# Designing an antibody Fv against a DUF2922 protein

The target is a DUF2922 domain-containing protein from Bacillales, possibly one domain of a longer chain.

Target sequence: MAKTLELNFMTETGKVSRLAIDNPKEPIDQAVVKQSMEQIIASNAFHSPNGNYTAVESARVIERNVTDYEIV

Starting Fv: VH: DVQLVESGGGLVQPGGSRKLSCAASGFTFSDYGMHWVRQAPEKGLEWVAYIGYDGSNTYYADTVKGRFTISRDNPKNTLFLQMTSLRSEDTAMYYCARDRTPRLLMQGAFAVWGAGTTVTVSS VL: DIQLTQSPASLAVSLGQRVTISCRASESGLLGLFNLIQWYQQKPGQPPKLLIYANSNLESGVPARFSGSGSGTDFSLNIHPVEEDDIAMYFCQQNSDLPATFGGGTKLEIK

Predicted starting complex, target first:
Amino acid sequence: MAKTLELNFMTETGKVSRLAIDNPKEPIDQAVVKQSMEQIIASNAFHSPNGNYTAVESARVIERNVTDYEIV
Amino acid sequence: DVQLVESGGGLVQPGGSRKLSCAASGFTFSDYGMHWVRQAPEKGLEWVAYIGYDGSNTYYADTVKGRFTISRDNPKNTLFLQMTSLRSEDTAMYYCARDRTPRLLMQGAFAVWGAGTTVTVSS
Amino acid sequence: DIQLTQSPASLAVSLGQRVTISCRASESGLLGLFNLIQWYQQKPGQPPKLLIYANSNLESGVPARFSGSGSGTDFSLNIHPVEEDDIAMYFCQQNSDLPATFGGGTKLEIK
Repeated sequence: MAKTLELNFMTETGKVSRLAIDNPKEPIDQAVVKQSMEQIIASNAFHSPNGNYTAVESARVIERNVTDYEIV
Repeated sequence: DVQLVESGGGLVQPGGSRKLSCAASGFTFSDYGMHWVRQAPEKGLEWVAYIGYDGSNTYYADTVKGRFTISRDNPKNTLFLQMTSLRSEDTAMYYCARDRTPRLLMQGAFAVWGAGTTVTVSS
Repeated sequence: DIQLTQSPASLAVSLGQRVTISCRASESGLLGLFNLIQWYQQKPGQPPKLLIYANSNLESGVPARFSGSGSGTDFSLNIHPVEEDDIAMYFCQQNSDLPATFGGGTKLEIK
């Protein structure tokens, strides 16, 4: 099943910026996600049009499930 | 003059116990997560354990899990490592190290190191 | 676990030359996104000293002749120009995933 992890960060301008991870590495739990987001902020290695990331805003996992129906 | 000073090393028999201490000075100890890192001549550098700035959130390397306990006394600016069931492969220089960034859960960039204390496990 | 492979294991260079030390990660960290690599210098009888954090950030008080670069799984420490004070062991380390892990080290000598 395909998963996308969306990470939302506050930025220097106060706008929210999103970083998406396709097929994220398991396990995906709240503590691991929060720690990863804090490391991304502290690294100063990721940039957005709105400046550097300054705080964690939110995160979500999007899981796409497909059920195919045969129509005769 | 940020400083970390380890103590409590020495010679110990296999199966024995030892408690290491790390005295911190020159910074607000309770703002920083702390680590133990060890170095043996043939195994290089190995991360051992972490404790969060407030004493919560502990993590251990699989090689020491169940045998070692990290703890801290923030009022006394002291970090501890209680080691039990010691094995010959635990022989190393043990360093305490401070996380680089205050008030994070864990960063794991080791900005400040002590001079280390040696633990030798030998029969 | 993320394993770090350093190369070369040792090298000897003349003063003033450029040195490049490589560190390759076995996989991406940060939930599969990226790796964050630190570089340390260790002189005999001393603890490691942080040079570079998060791939390319120079730690305060470290000379600008040290630099870090790389992305994904391939990272480098550069020293240019090499000075006599740079004789040491150099280690890469990742903090992207638990457990934090170190490379095997690179010995730098001056010939």

The site centres on a target helix running from Ala31 to Ser43. Beside it lie strand residues Leu5, Leu19 and Ile21, a loop carrying Lys25, and Asn44 and Phe46 just past the helix.

Nothing here was measured: all structures and binding effects are computed. Binder residues are marked VH or VL and numbered sequentially along each chain, without an antibody numbering scheme; unmarked residues are the target's. Each mutant is compared with the parent, the best design up to that point.

## CDR-L1 and the hydrophobic patch

The first mutant is VL Leu31→Phe/Leu33→Tyr. VL Leu31 rests on Val32, Val33 and Ser36 and makes a backbone hydrogen bond with Lys25, while VL Leu33 covers Leu19, Ile21 and Phe46. The pair comes out ahead in the prediction and becomes the parent. VL Tyr33 keeps the same partners, and VL Phe31 adds Leu5, Pro24 and Ile28, perhaps filling the hydrophobic patch more fully.

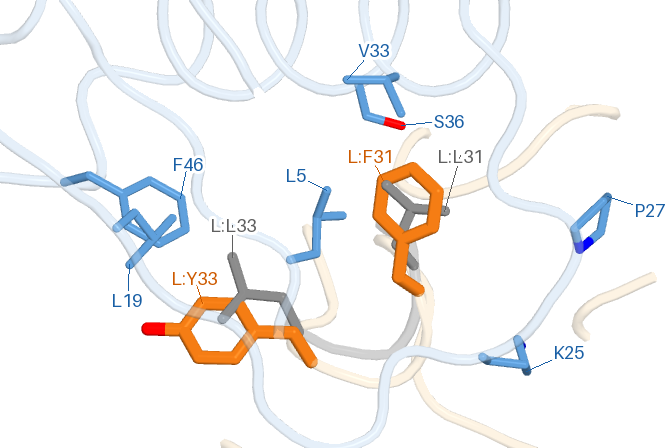
VL Leu31→Phe/Leu33→Tyr near Leu5, Leu19, Val33 and Phe46, with old side chains gray, new ones orange and target residues blue. Here and below, any dashes link polar atoms that lie close in one sampled model; the text follows the consensus of the predictions, so the two can differ.

In VH Thr101→Val/VL Phe34→Trp, the threonine grazes Ala42 and the phenylalanine lies against Phe46. The prediction is about level, so the parent stays. The valine settles on Ala42 and the tryptophan also reaches Leu19 and Ile21, but VL Phe31 leaves Pro24, Ile28 and Val32. The gains and losses may cancel.

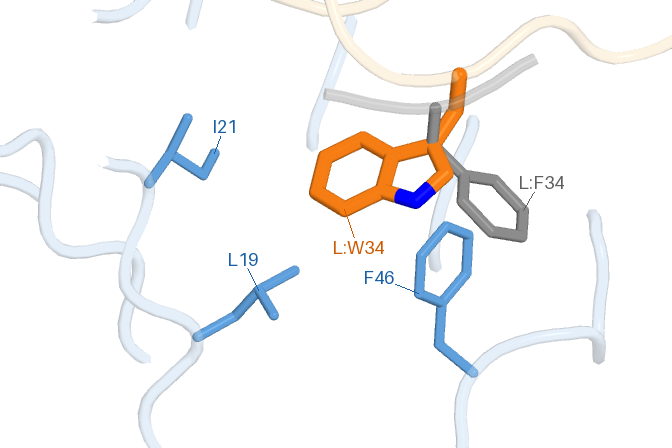
VL Phe34→Trp beside Leu19, Ile21 and Phe46.

## The helix and its flanking loops

VH Leu105→Lys/VL Leu30→Ile replaces leucines that touch Glu38 and Ser36, respectively. This mutant falls behind in the prediction, with no reliable model of the complex. Lysine might seem suited to Glu38, but its effect cannot be separated from that of the isoleucine.

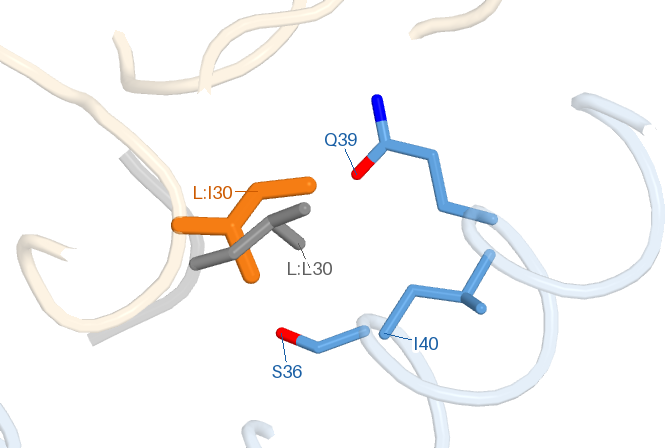
VL Leu30→Ile beside Ser36, Gln39 and Ile40.

VL Ser28→Val/Ala54→Lys alters a serine with a backbone hydrogen bond to Lys25 and an alanine set against Ser43. It comes out behind the parent, and its placement is uncertain. Lysine may be too long for the space at the helix end.

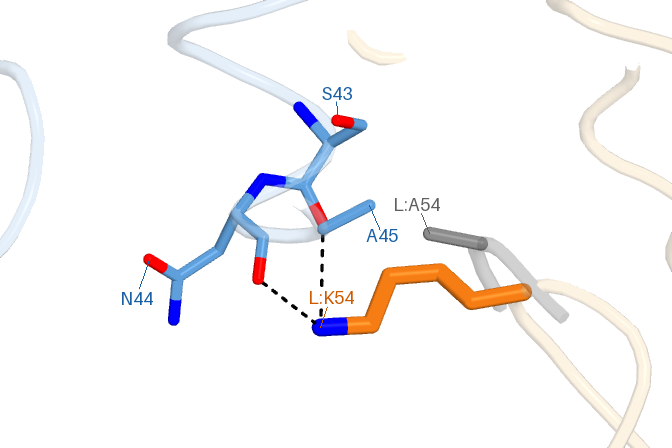
VL Ala54→Lys near Ser43, Asn44 and Ala45.

Next is VH Leu104→Met/VL Tyr53→Leu, where the leucine sits on Ala42 and the framework tyrosine brushes Ser43. The prediction puts it behind. No dependable pose emerges, so the contacts cannot explain why these modest changes cost anything.

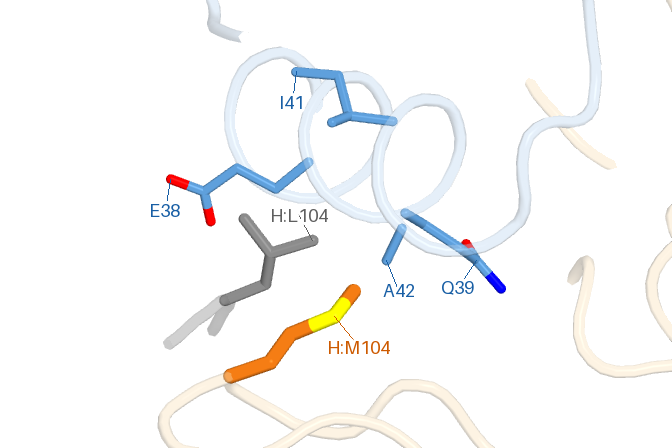
VH Leu104→Met near Glu38, Ile41 and Ala42.

VL Asn57 hydrogen-bonds to the backbone of Ser43, and VL Asp97 forms a salt bridge with Lys25. Changing both, as VL Asn57→Ser/Asp97→Tyr, leaves the mutant far behind in the prediction and without a settled pose. Serine may fall short of Ser43, and tyrosine brings bulk in place of charge.

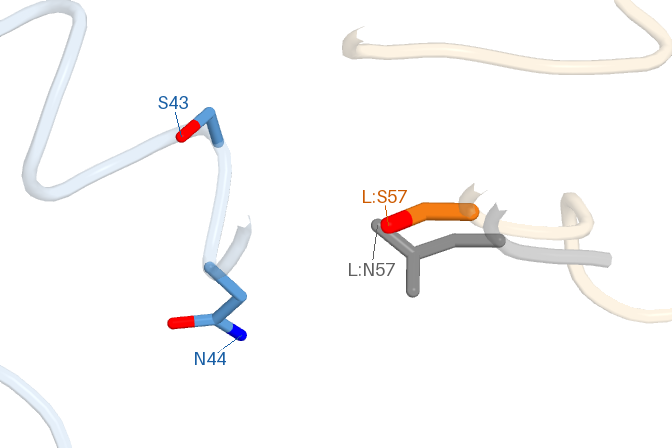
VL Asn57→Ser beside Ser43 and Asn44.

VL Leu30→Ile/Leu36→Tyr changes leucines lying on Ser36 and Ser43, respectively. It too comes out far behind, with no trustworthy complex. A ring could crowd the helix, though the isoleucine, now shared by two losing mutants, is also suspect.

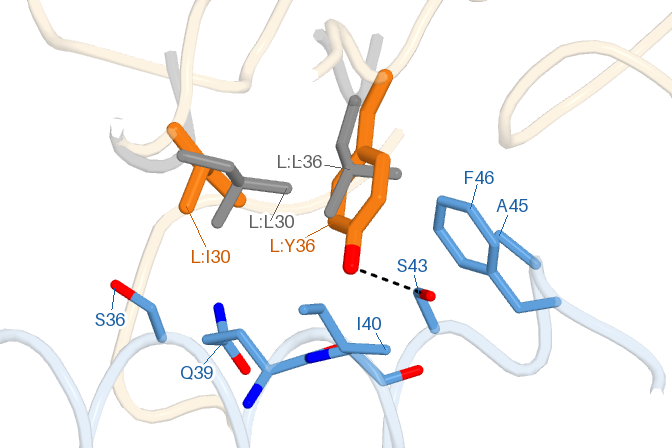
VL Leu30→Ile/Leu36→Tyr near Ser36, Gln39, Ile40 and Ser43.

VH Leu105→Ser/VL Phe31→Ile changes the leucine at Glu38 and the ring in the patch around Leu5 and Val33. The predicted result is far behind the parent, and the binder cannot be placed with confidence. Isoleucine branches next to the backbone and may fit the patch poorly.

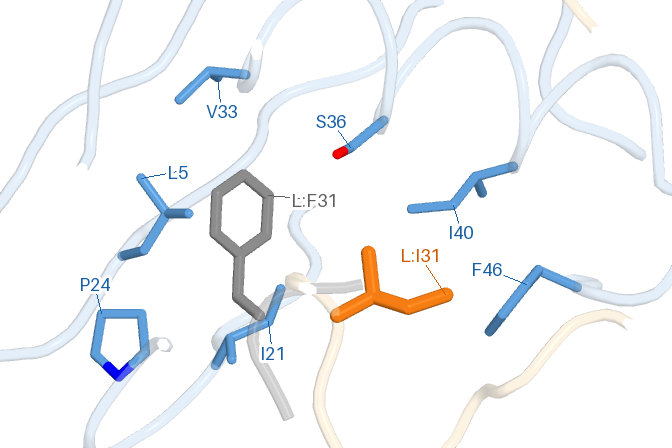
VL Phe31→Ile among Leu5, Ile21, Pro24 and Val33.

In VL Tyr53→Arg/Ser96→Arg, the old residues only skim Ser43 and Gln39, respectively. The mutant lands far behind in the prediction, again lacking a credible pose. Long cationic side chains may be hard to accommodate against these uncharged residues.

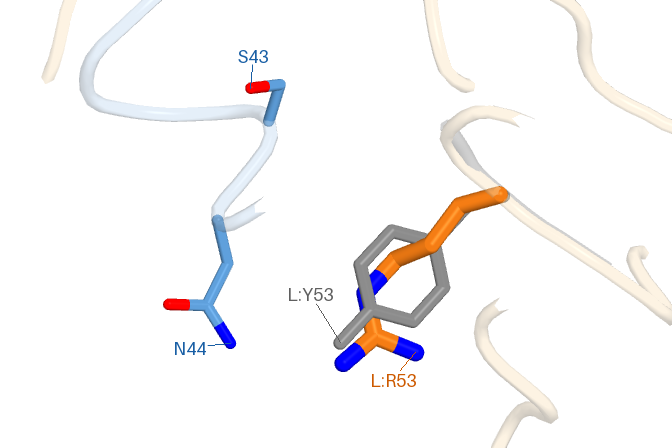
VL Tyr53→Arg near Ser43 and Asn44, with the mutant laid onto the parent's pose.

## The CDR-H3 and CDR-L1 tips

VH Leu105→Ser/Met106→Phe changes residues that touch Glu38 and Gln35, respectively, each with a backbone hydrogen bond as well. It comes out ahead in the prediction and is the new parent. VH Ser105 adds a side-chain hydrogen bond to Glu38, while VH Phe106 lies on Gln35 and moves its backbone bond to Gln39. A hydroxyl plausibly suits the carboxylate better than leucine does. The serine's presence here also suggests that VL Ile31 caused the earlier loss.

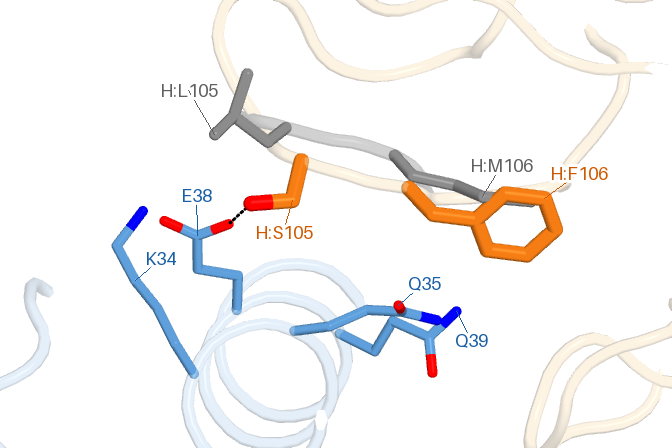
VH Leu105→Ser/Met106→Phe beside Lys34, Gln35, Glu38 and Gln39.

VH Ser105→Leu/Phe106→Leu/Gln107→Ser alters both of those residues and a glutamine with a backbone hydrogen bond to Gln39. The prediction places it behind. All three new residues make only glancing contact, and the loss of their hydrogen bonds to Glu38 and Gln39 is a likely cause.

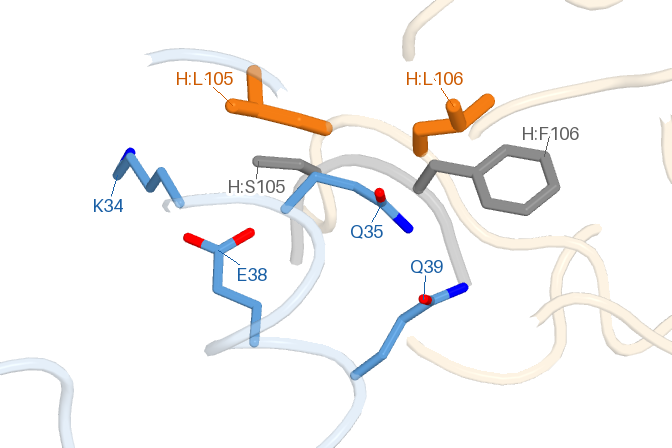
VH Ser105→Leu/Phe106→Leu beside Lys34, Gln35, Glu38 and Gln39.

VL Phe31→Leu/Tyr33→Leu/Phe34→Met removes the rings covering the patch from Leu5 to Phe46. It runs roughly even with the parent in the prediction and is not kept. VL Leu31 touches less but retains the Lys25 backbone bond, VL Leu33 meets Ile21 and Ile40, and VL Met34 stays on Phe46. The patch apparently accepts aliphatic cover too, which tempers any credit given to the rings.

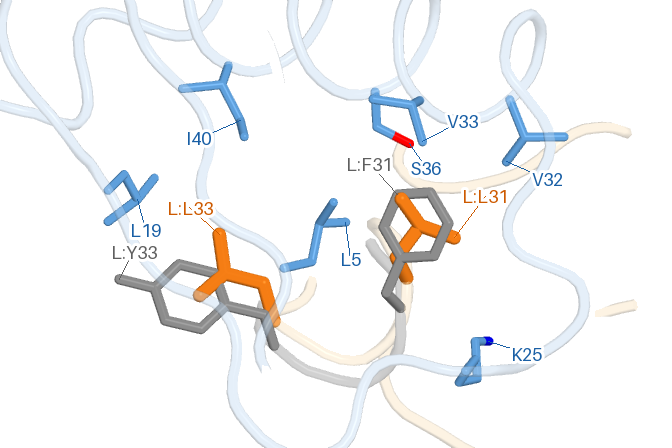
VL Phe31→Leu/Tyr33→Leu near Leu5, Leu19, Val33 and Ile40.

## Gln39 and the surrounding interface

In VH Ala109→Tyr/VL Phe34→Met/Asp97→Met, the alanine has no stable contact, the phenylalanine touches Phe46, and the aspartate now only grazes Lys25. This mutant pulls ahead in the prediction and takes over as parent. VH Tyr109 hydrogen-bonds to the Gln39 backbone and lies across Ala42 and Ser43. VL Met34 keeps Phe46, while VL Met97 finds no lasting partner. Elsewhere, VH Ser105 bonds to Lys34 and VL Tyr53 to Asn44. The new tyrosine is the likeliest contributor, though it is not tested alone.

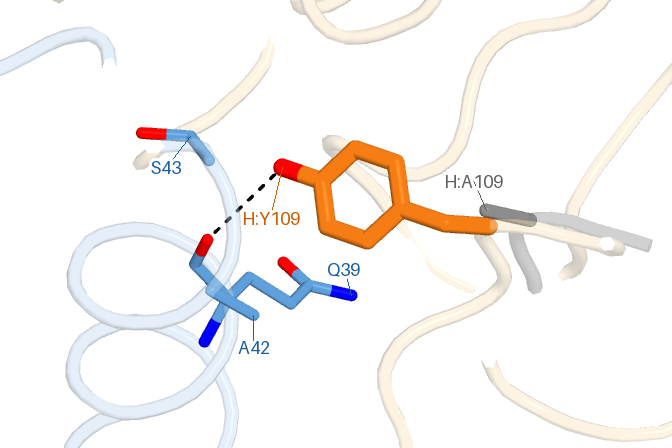
VH Ala109→Tyr beside Gln39, Ala42 and Ser43.

VL Asn95→Val/Pro99→Ser changes an asparagine with a backbone hydrogen bond to Gln39 and a proline with no steady target contact. It comes out ahead in the prediction, and both changes carry forward. VL Val95 keeps the bond and also presses against Gln39, while VL Ser99 stays clear of the target. VL Leu36 regains Gln39 and VL Met97 reaches Pro27, so CDR-L3 and its neighbours may be seating more closely.

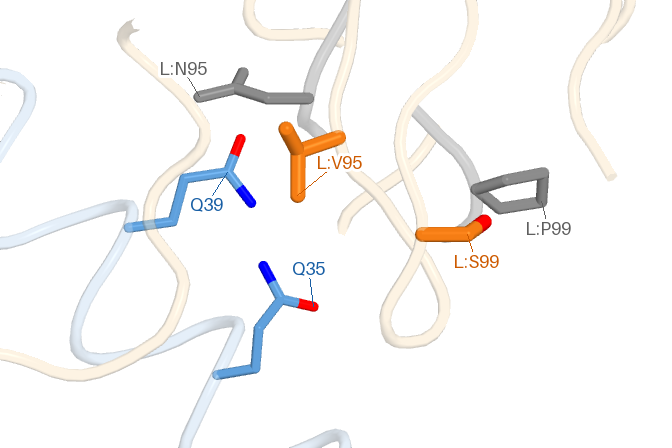
VL Asn95→Val/Pro99→Ser near Gln35 and Gln39.

VH Tyr59→Ile/Thr101→Val/VL Gly32→Val replaces residues in faint contact with Ala31, Ala42 and Lys25, respectively. The prediction leaves it far behind, and the pose shifts. VL Val32 meets Ile21, but VL Leu30 loses Ser36 and Ile40, and VL Phe31 loses Pro24. VH Ile59 makes no steady contact, and VH Val101 rests on Ala42. Since VH Val101 appeared earlier in a level mutant, suspicion falls more on the other changes, especially losing a glycine that may shape CDR-L1.

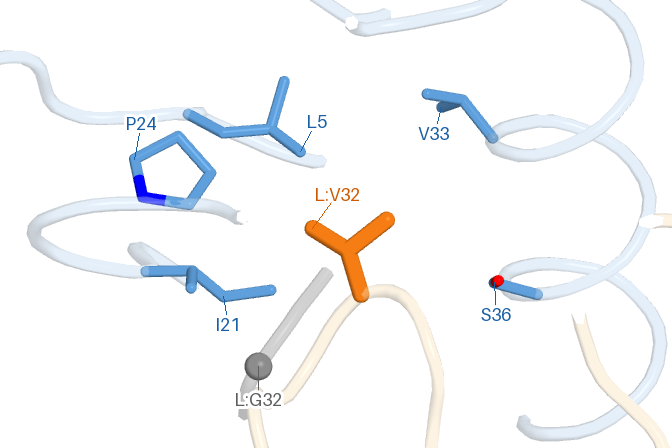
VL Gly32→Val near Leu5, Ile21, Pro24 and Val33, with the parent laid onto the mutant's pose.

VH Tyr109→Val/VL Phe31→Trp/Ser96→Asp changes the tyrosine spanning Gln39 to Ser43, the ring in the patch, and a serine that brushes Gln35. It comes out behind in the prediction. VL Trp31 keeps most partners, trading Ile28 for Ile21, but neither VH Val109 nor VL Asp96 holds a contact. VH Leu104 and VH Gln107 also leave Ala42, which suggests that the tyrosine helps seat CDR-H3.

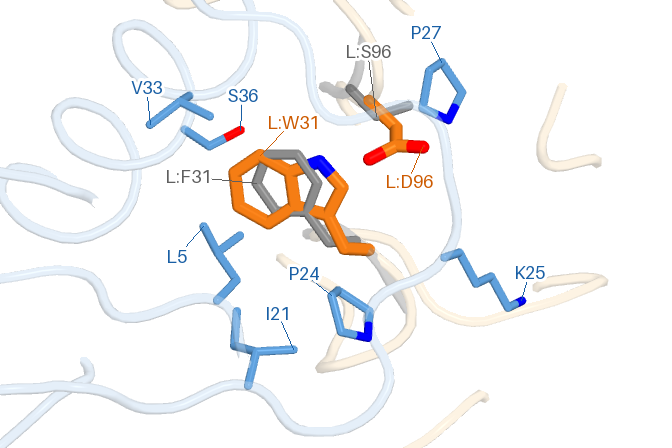
VL Phe31→Trp/Ser96→Asp with Leu5, Ile21, Pro24, Lys25 and Val33.

## The assembled interface

The best design carries VH Leu105→Ser/Met106→Phe/Ala109→Tyr and VL Leu31→Phe/Leu33→Tyr/Phe34→Met/Asn95→Val/Asp97→Met/Pro99→Ser. It comes out far ahead of the start in the prediction, with a confidently modelled interface.

Final Fv: VH: DVQLVESGGGLVQPGGSRKLSCAASGFTFSDYGMHWVRQAPEKGLEWVAYIGYDGSNTYYADTVKGRFTISRDNPKNTLFLQMTSLRSEDTAMYYCARDRTPRLSFQGYFAVWGAGTTVTVSS VL: DIQLTQSPASLAVSLGQRVTISCRASESGLFGYMNLIQWYQQKPGQPPKLLIYANSNLESGVPARFSGSGSGTDFSLNIHPVEEDDIAMYFCQQVSMLSATFGGGTKLEIK

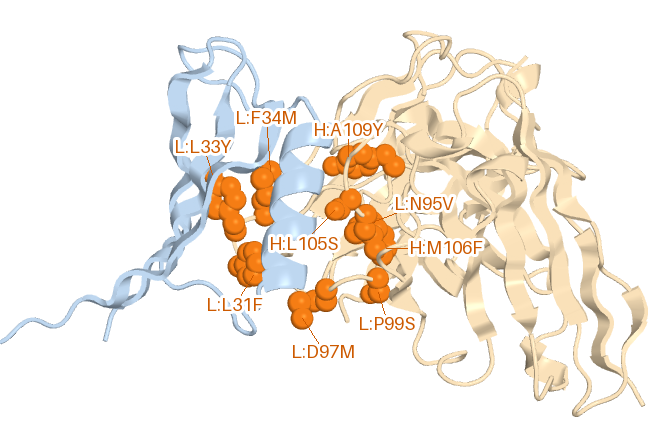
The final complex, with the target pale blue, the binder pale orange and side chains that differ from the start as orange spheres.

The predictions favor hydrophobic cover from CDR-L1 over Leu5, Leu19, Ile21, Val33 and Phe46. VL Phe31, Tyr33 and Met34 supply it, though leucines at VL 31 and 33 do about as well alongside the methionine. At Lys25, the final design keeps the VL 31 backbone bond and the VL Glu27 salt bridge, while the charge at VL 97 appears dispensable.

Along the helix, the predictions favor a small hydrogen-bond donor at VH 105 for Lys34 and Glu38, a ring at VH 106 over Gln35, tyrosine at VH 109 across Gln39 to Ser43, and a compact nonpolar residue at VL 95 against Gln39. VH Leu104 and VL Tyr53 and Asn57 complete the contacts around the helix end.

They disfavor mutants with β-branched residues at VL 30 to 32, long basic residues at VL 53, 54 or 96, or tyrosine at VL 36 or 97. Every change was made in combination, so these are leads for individual positions rather than isolated effects.